The starting design was a 123-residue nanobody (VHH), modelled against the bacterial UPF0178 protein SAMEA3545291_00147.

Target sequence: MQIFVDADACPVVDIVEKTARKYQIPVTLLCDTNHILTSGYSEVVVVGAGADAVDYKLISLCRRGDIVVTQDYGVAAMALGKSAYAIHQSGKWYTDENIDQMLMERHLNKKARRASHKNHLKGPKKRTEEDDERFAQSFEQLIKAALKETVKTYIP

Starting design: QLQLQESGPGLVKPSETLSLTCTVSGGSVSATNVLWSWIRQPPGKGLEWIGHILNNGVTNYNPSLENRVTISVDTSKNQFSLKLSSVTAADTAVYYCARIDLYSGGREPKAYRGQGTLVTVSS

Predicted starting complex, target first:
């Protein structure tokens, strides 16, 4: 089991590392050449600049039972297709049950924006300490669920 | 070679505490990146996960059992244990201890399971 983070503009990297360290789970941070990171805990994979380069690299590394932290619904859908777990930086779990709805809502919002020329989707709200706590609790519960399923899957 | 052996009473009275010990040989309970796990199989049913503990004392329990379960490690005896309080006939099962390596020279977890021990809850 590993954790993969699309670390470009990710506000929860420190929370991910703190929680993963508690459960002794390896973390890989993926970033592009414009946002190079360093970490004392995580492996950092720097990917060349380009459309979707980080996304393709992340998914190529992702395997069954891994956890993906991403704000990209397409990356989340691909992770779920590999029987991995995916979580948004808000703490919302991506599930097979909700991912199609979330992708459809994104598609319809793009369509409505193009059709009206005045539909301005709400910009992201400023992140608060309560948002960080919500993510931390949700992420820990996801780790616990993933570890439980690892035991069930690999017990002969 | 790693071995896991369950031990404890095969018969427990209702309302009492089921107590099992897993003795580890050929490895250490202090190993990192390991889930020291308890699972059970009730008669005629599939495997049920009870919970696990890491070497740092961090535990994770099945929510349906969490009010009655304690898993602990004894590093001096190289053992980990299960206590399940307030047992009923529904707790009759074959109980297994297990080791899950979260990392084993690759990305794939590796599992080891004990032989299992039957515990019957009966008046």
């Amino acid at each position: 089991m590993q954790i993969f983070v699309d670390a470009d503009a990710c506000p929860v990297v420190d929370i991910v590392e703190k929680t993963a360290r508690k459960y002794q789970i390896p973390v890989t941070l993926l970033c592009d050449t414009n946002h190079i990171l360093t970490s004392g805990y995580s492996e950092v994979v720097v990917v060349g600049a380009g459309a979707d380069a980080v996304d393709y690299k992340l998914i190529s590394l992702c395997r069954r039972g891994d956890i993906v932290v991403t704000q990209d619904y397409g990356v989340a859908a691909m992770a779920l297709g590999k029987s991995a777990y995916a979580i948004h930086q808000s703490g919302k779990w991506y599930t097979d049950e909700n991912i199609d709805q979330m992708l459809m809502e994104r598609h319809l919002n793009k369509k409505a924006r193009r059709a009206s020329h005045k539909n301005h989707l709400k910009g992201p709200k400023k992140r608060t300490e309560e948002d960080d706590e919500r993510f931390a609790q949700s992420f820990e519960q996801l780790i616990k669920a993933a570890l439980k399923e690892t035991v069930k899957t690999y017990i002969p | 070679q790693l071995q896991l052996q369950e031990s404890g009473p095969g018969l427990v009275k209702p309302s009492e505490t089921l107590s099992l010990t897993c003795t580890v040989s050929g490895g250490s309970v202090s190993a990192t990146n390991v889930l020291w796990s308890w699972i059970r199989q009730p008669p005629g049913k599939g495997l049920e996960w009870i919970g696990h503990i890491l070497n740092n004392g961090v535990t994770n329990y099945n929510p349906s059992l969490e009010n009655r379960v304690t898993i602990s490690v004894d590093t001096s005896k190289n053992q980990f244990s299960l206590k399940l309080s307030s047992v009923t006939a529904a707790d009759t099962a074959v109980y297994y201890c297990a080791r899950i390596d979260l990392y084993s020279g690759g990305r794939e977890p590796k599992a080891y399971r004990g032989q299992g021990t039957l515990v019957t809850v009966s008046s």

All structures, and every verdict on whether a swap strengthened, weakened or maintained binding, were computed rather than measured. Residues are numbered sequentially along each chain, not by an antibody scheme.

The nanobody covered two neighbouring patches. At the target's helix end and loop around K22, Y23 and Q24, it placed N33 of CDR1 and L54, N55, N56 and V58 of CDR2, mixing hydrogen bonds with packing. Along the target's C-terminal helix and tail, from K144 to P156, it presented a largely nonpolar surface that included L35, W49, I100, L102, P109 and A111. Each trial was made from, and compared with, the best design at that point, called the parent sequence.

## Trial 1: L102I

The CDR3 swap L102I was expected to enhance affinity. Like leucine, isoleucine packed against target L147 and shared a main-chain hydrogen bond with target M1. The gains lay elsewhere: binder Y103 met target P26, and binder N33 added a hydrogen bond to the backbone of target Q24. The β-branched side chain may have settled the surrounding loops. I102 was carried forward.

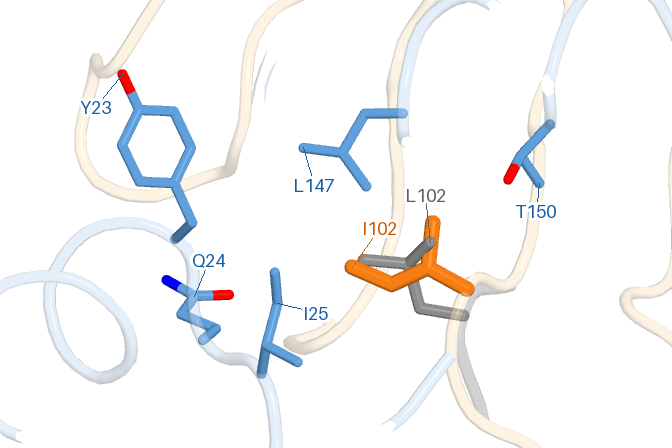
L102I beside target Y23, Q24, I25, L147 and T150, with the old side chain gray, the new one orange and target residues blue. Only one of the repeated predictions is pictured each time, with dashes for its possible hydrogen bonds; some don't hold up in repeat predictions, and the text doesn't count them.

## Trial 2: N56S, V58A and E108V

Combining N56S and V58A in CDR2 with E108V in CDR3 gave a design that ranked far lower. In the parent sequence, N56 hydrogen-bonded to the backbone of target K22, V58 lay against target K22 and Y23, and E108 rested on target Y154. The variant could not be placed reliably. Shortening two CDR2 side chains may have loosened that edge, but no swap could be blamed individually.

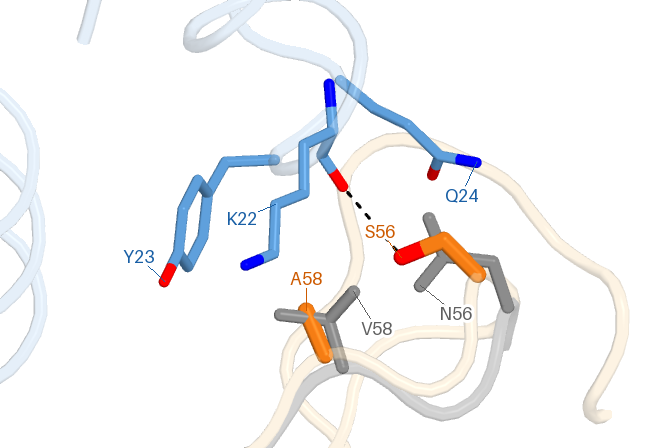
V58A and N56S with target K22, Y23 and Q24.

## Trial 3: N33F

N33F, in CDR1, was predicted to be severely damaging. Asparagine had hydrogen-bonded to target Q24 through both its backbone and its side chain. Phenylalanine packed against target Q24 and P26 but kept neither bond, suggesting that extra nonpolar surface was a poor substitute for polar pairing with this loop.

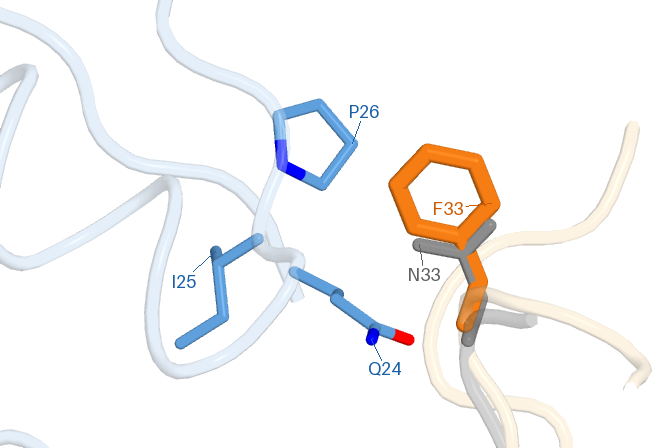
N33F next to target Q24, I25 and P26.

## Trial 4: V58D

The predicted effect of V58D in CDR2 was strongly negative. Valine had leaned on target K22 and Y23, whereas the aspartate variant had no dependable binding arrangement. Although a nearby lysine might seem to invite an acid, this site probably relied on nonpolar contact with the lysine's carbon chain and the tyrosine ring.

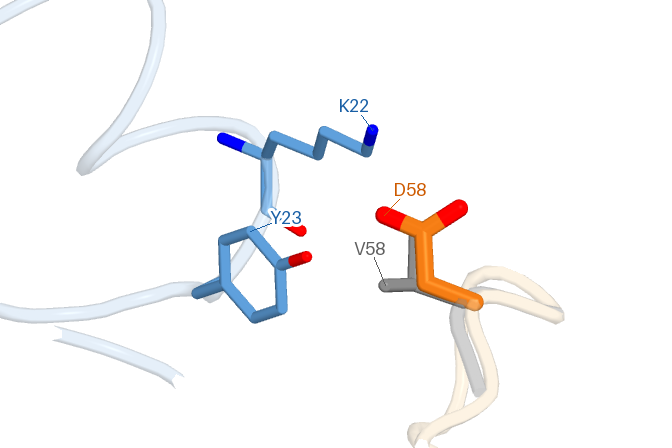
V58D with target K22 and Y23, the variant superimposed on the earlier design's pose.

## Trial 5: P109D

With P109D in CDR3, the nanobody was much less likely to bind, by the model. Proline had contacted target T150 and Y154. Aspartate kept the Y154 contact and added a hydrogen bond to it, and binder I100 also reached that tyrosine, but packing on T150 was lost. The new bond apparently could not repay the loss of proline's nonpolar ring, or perhaps of its restraint on the loop.

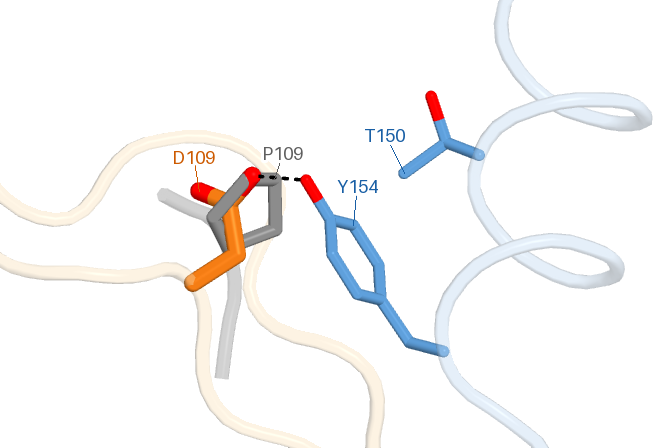
P109D alongside target T150 and Y154.

## Trial 6: L54G

The CDR2 swap L54G ranked lower than the parent sequence. Leucine had covered target Y23 and Q24, while glycine only grazed Q24, and the nanobody shifted. Binder N33 lost its hydrogen bonds to Q24, and binder L35 moved from target L147 to Q24. New contacts from framework I39 and L47 to target V151 and K152, respectively, did not compensate. The leucine probably helped hold the binder in register.

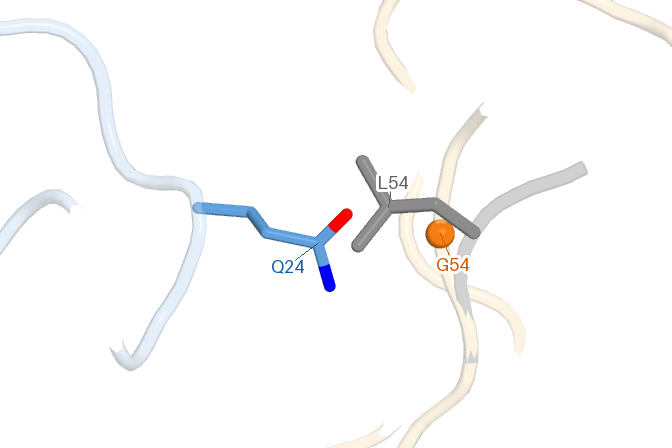
L54G near target Q24, with the old binder superimposed on the new pose.

## Trial 7: L35Y, Y103V and P109K

Together, L35Y in CDR1 and Y103V and P109K in CDR3 were expected to reduce affinity sharply. All three original residues had made packing contacts: L35 with target L147, Y103 with target Q2 and P26, and P109 with target T150 and Y154. No trustworthy complex emerged for the variant. Crowding at 35, lost aromatic surface at 103 and a flexible charge at 109 were all plausible causes that this trial could not separate.

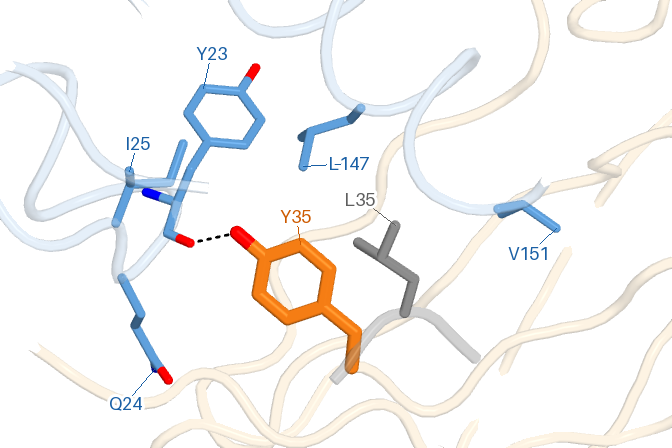
L35Y among target Y23, Q24, I25, L147 and V151.

## Trial 8: V58Y

V58Y in CDR2 ranked far below the parent sequence. Valine's fit against target K22 and Y23 gave way to a complex too uncertain to interpret. Since aspartate had also fared badly, the position appeared to need a side chain that was both compact and nonpolar.

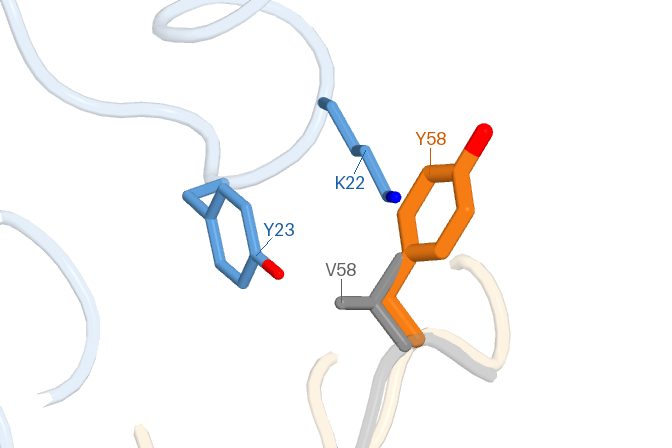
V58Y beside target K22 and Y23.

## Trial 9: V29I

The CDR1 swap V29I was predicted to be tolerated, ranking about level with the parent sequence. Neither side chain touched the target consistently, which probably explained why an extra carbon mattered little. Binder L35 picked up a contact with target V151, but the swap was not retained.

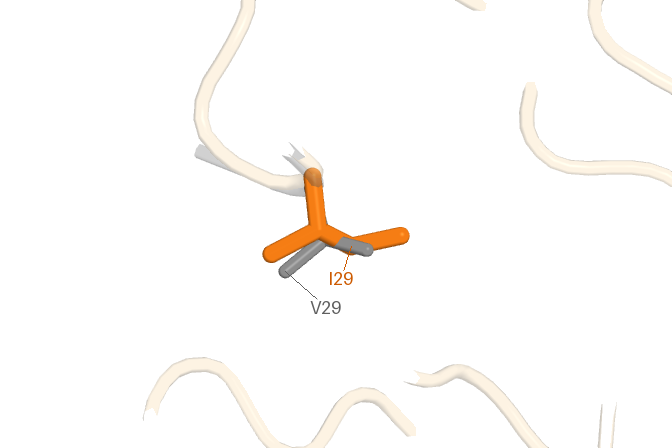
V29I, with no target residue near enough to be drawn.

## Trial 10: A111L

A111L in CDR3 made binding far less likely, by the model. Alanine's methyl group had sat against target Y154, and with leucine the nanobody's position became uncertain. The likeliest reading was that the space beside the tyrosine could not take a larger group, even a hydrophobic one.

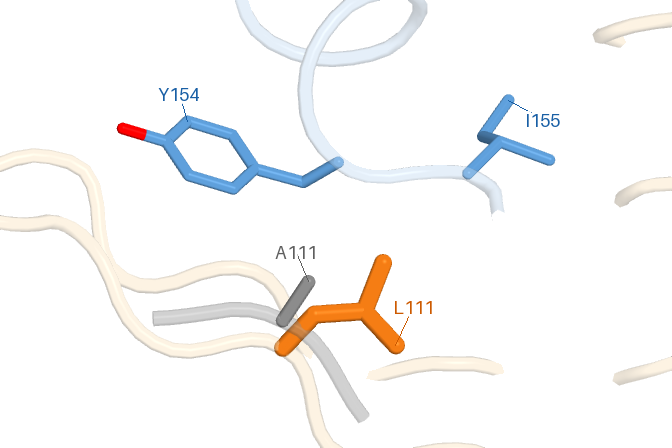
A111L with target Y154 and I155.

## Trial 11: T59A, N60D and I100L

The combination of T59A and N60D in CDR2 with I100L in CDR3 was predicted to be advantageous. Position 59 made no lasting target contact before or after. D60 still packed against target K144, though without asparagine's hydrogen bond to its backbone. L100 kept the contact with target V151 and traded target I155 for T150, while binder I39 also let go of I155.

An acid near the lysine may have been electrostatically favourable, and leucine may have fitted the helix better, but the credit could not be assigned to one swap. All three entered the parent sequence.

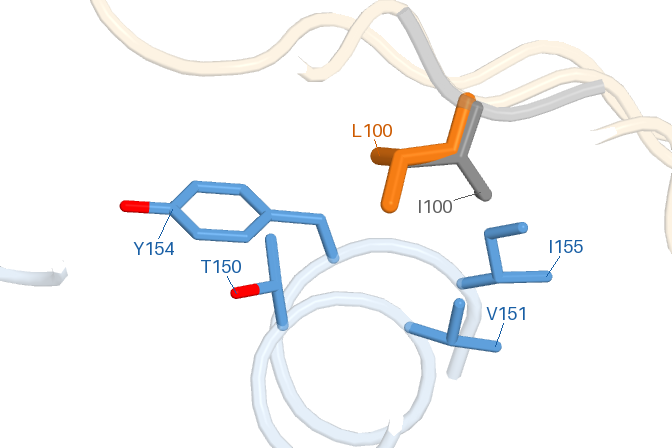
I100L among target T150, V151, Y154 and I155.

## Trial 12: N33L

N33L in CDR1 was expected to reduce affinity. Leucine lay against target Q24 but formed neither of asparagine's hydrogen bonds. Because it is much nearer to asparagine in size than phenylalanine is, the result pointed to lost polarity, beyond bulk alone, as a cost.

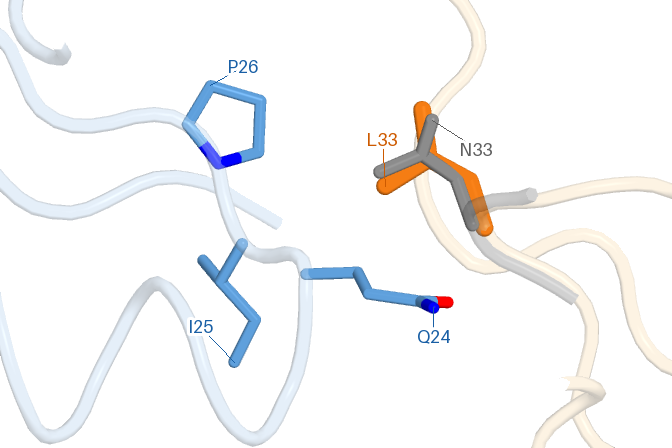
N33L beside target Q24, I25 and P26.

## Trial 13: L100E

The CDR3 swap L100E had a large negative predicted effect. Leucine had packed against target T150 and V151, whereas glutamate touched V151 and Y154. Binder P109 lost target T150, binder A98 lost target I155, and framework L47 moved from target P156 to I155. Burying a carboxylate against this mostly nonpolar surface was probably costly.

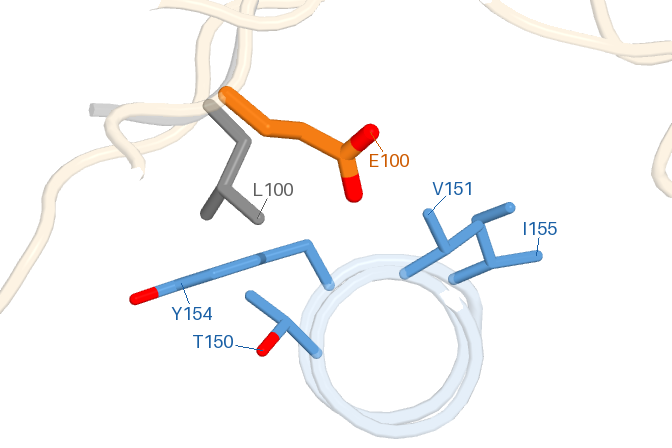
L100E with target T150, V151, Y154 and I155.

## Trial 14: T32I, L35N and S37G

Three CDR1 swaps, T32I, L35N and S37G, together ranked much lower. Position 32 only brushed target Q24 in either form. N35 retained just a trace of leucine's packing on target L147, and G37 lost serine's marginal contact with target V151 and I155. Binder N33 also lost its bond to the backbone of target Q24, and binder A98 its contact with I155. Reduced hydrophobic cover of L147 was a plausible cause, although L35N was not tested alone.

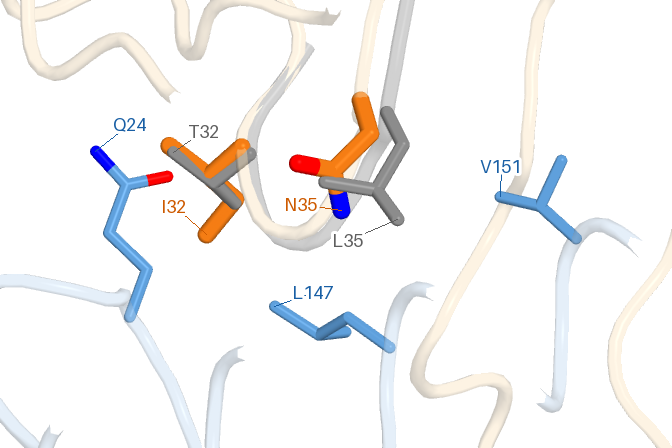
L35N and T32I with target Q24, L147 and V151.

## Trial 15: D60I

D60I in CDR2 was predicted to be damaging. Isoleucine left aspartate's partner, target K144, for target Y23 and L147. Binder H52 gained a hydrogen bond to the L147 backbone and binder I39 regained target I155, but binder L47, A98 and P109 lost contact with target P156, I155 and T150, respectively. A polar residue facing K144 seemed to suit the interface better than added hydrophobic packing here.

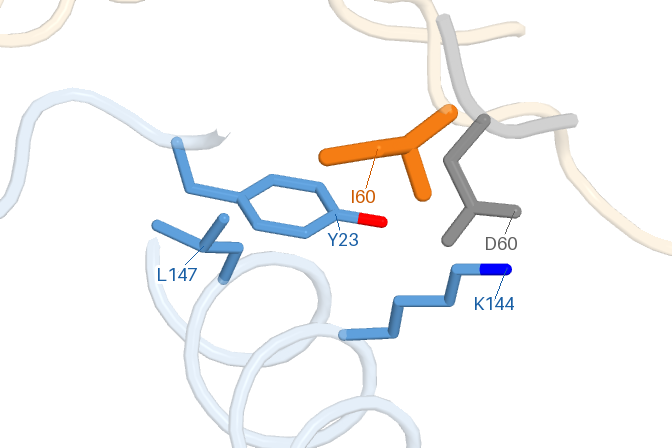
D60I near target Y23, K144 and L147.

## Trial 16: N33Q

The CDR1 swap N33Q ranked higher than the parent sequence. Glutamine kept the hydrogen bond from its own backbone to target Q24 and replaced asparagine's side-chain bond with packing on that residue. Elsewhere, binder R113 gained target I155 and binder L47 lost target P156. The longer amide may have supplied packing while preserving the main-chain bond that leucine and phenylalanine had lost. Q33 was kept.

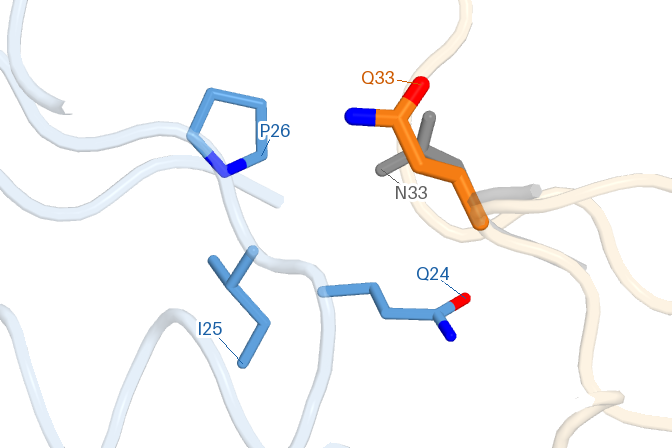
N33Q alongside target Q24, I25 and P26.

## The final design and what the target favoured

The best design came from trial 16 and carried N33Q, T59A, N60D, I100L and L102I. It ranked far higher than the starting design, and its interface was predicted with confidence.

Final design: QLQLQESGPGLVKPSETLSLTCTVSGGSVSATQVLWSWIRQPPGKGLEWIGHILNNGVADYNPSLENRVTISVDTSKNQFSLKLSSVTAADTAVYYCARLDIYSGGREPKAYRGQGTLVTVSS

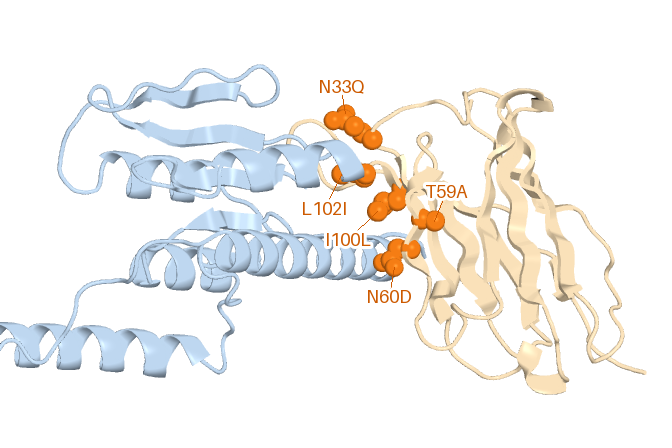
The whole final complex, with the target pale blue, the binder pale orange and side chains that differ from the start as orange spheres.

Along the target's C-terminal helix and tail, the predictions favoured closely fitting nonpolar side chains: binder L35 and I102 on target L147, L100 on target T150 and V151, and the compact P109 and A111 on target Y154. A polar residue at binder position 60, aspartate in the best design, was preferred opposite target K144. Framework W49 and R113 also contacted this stretch but were never varied.

Around target K22 to Q24, the predictions favoured an amide at binder position 33, glutamine above asparagine, supported by the aliphatic L54 and V58. Binder N55 and N56 supplied hydrogen bonds and Y103 covered target Q2 and P26, though none was tested alone.

The swaps to avoid, by the model, were acids at binder positions 58, 100 and 109, bulky residues at 58 and 111, hydrophobic replacements at 33 and 60, and removal of the side chain at 54.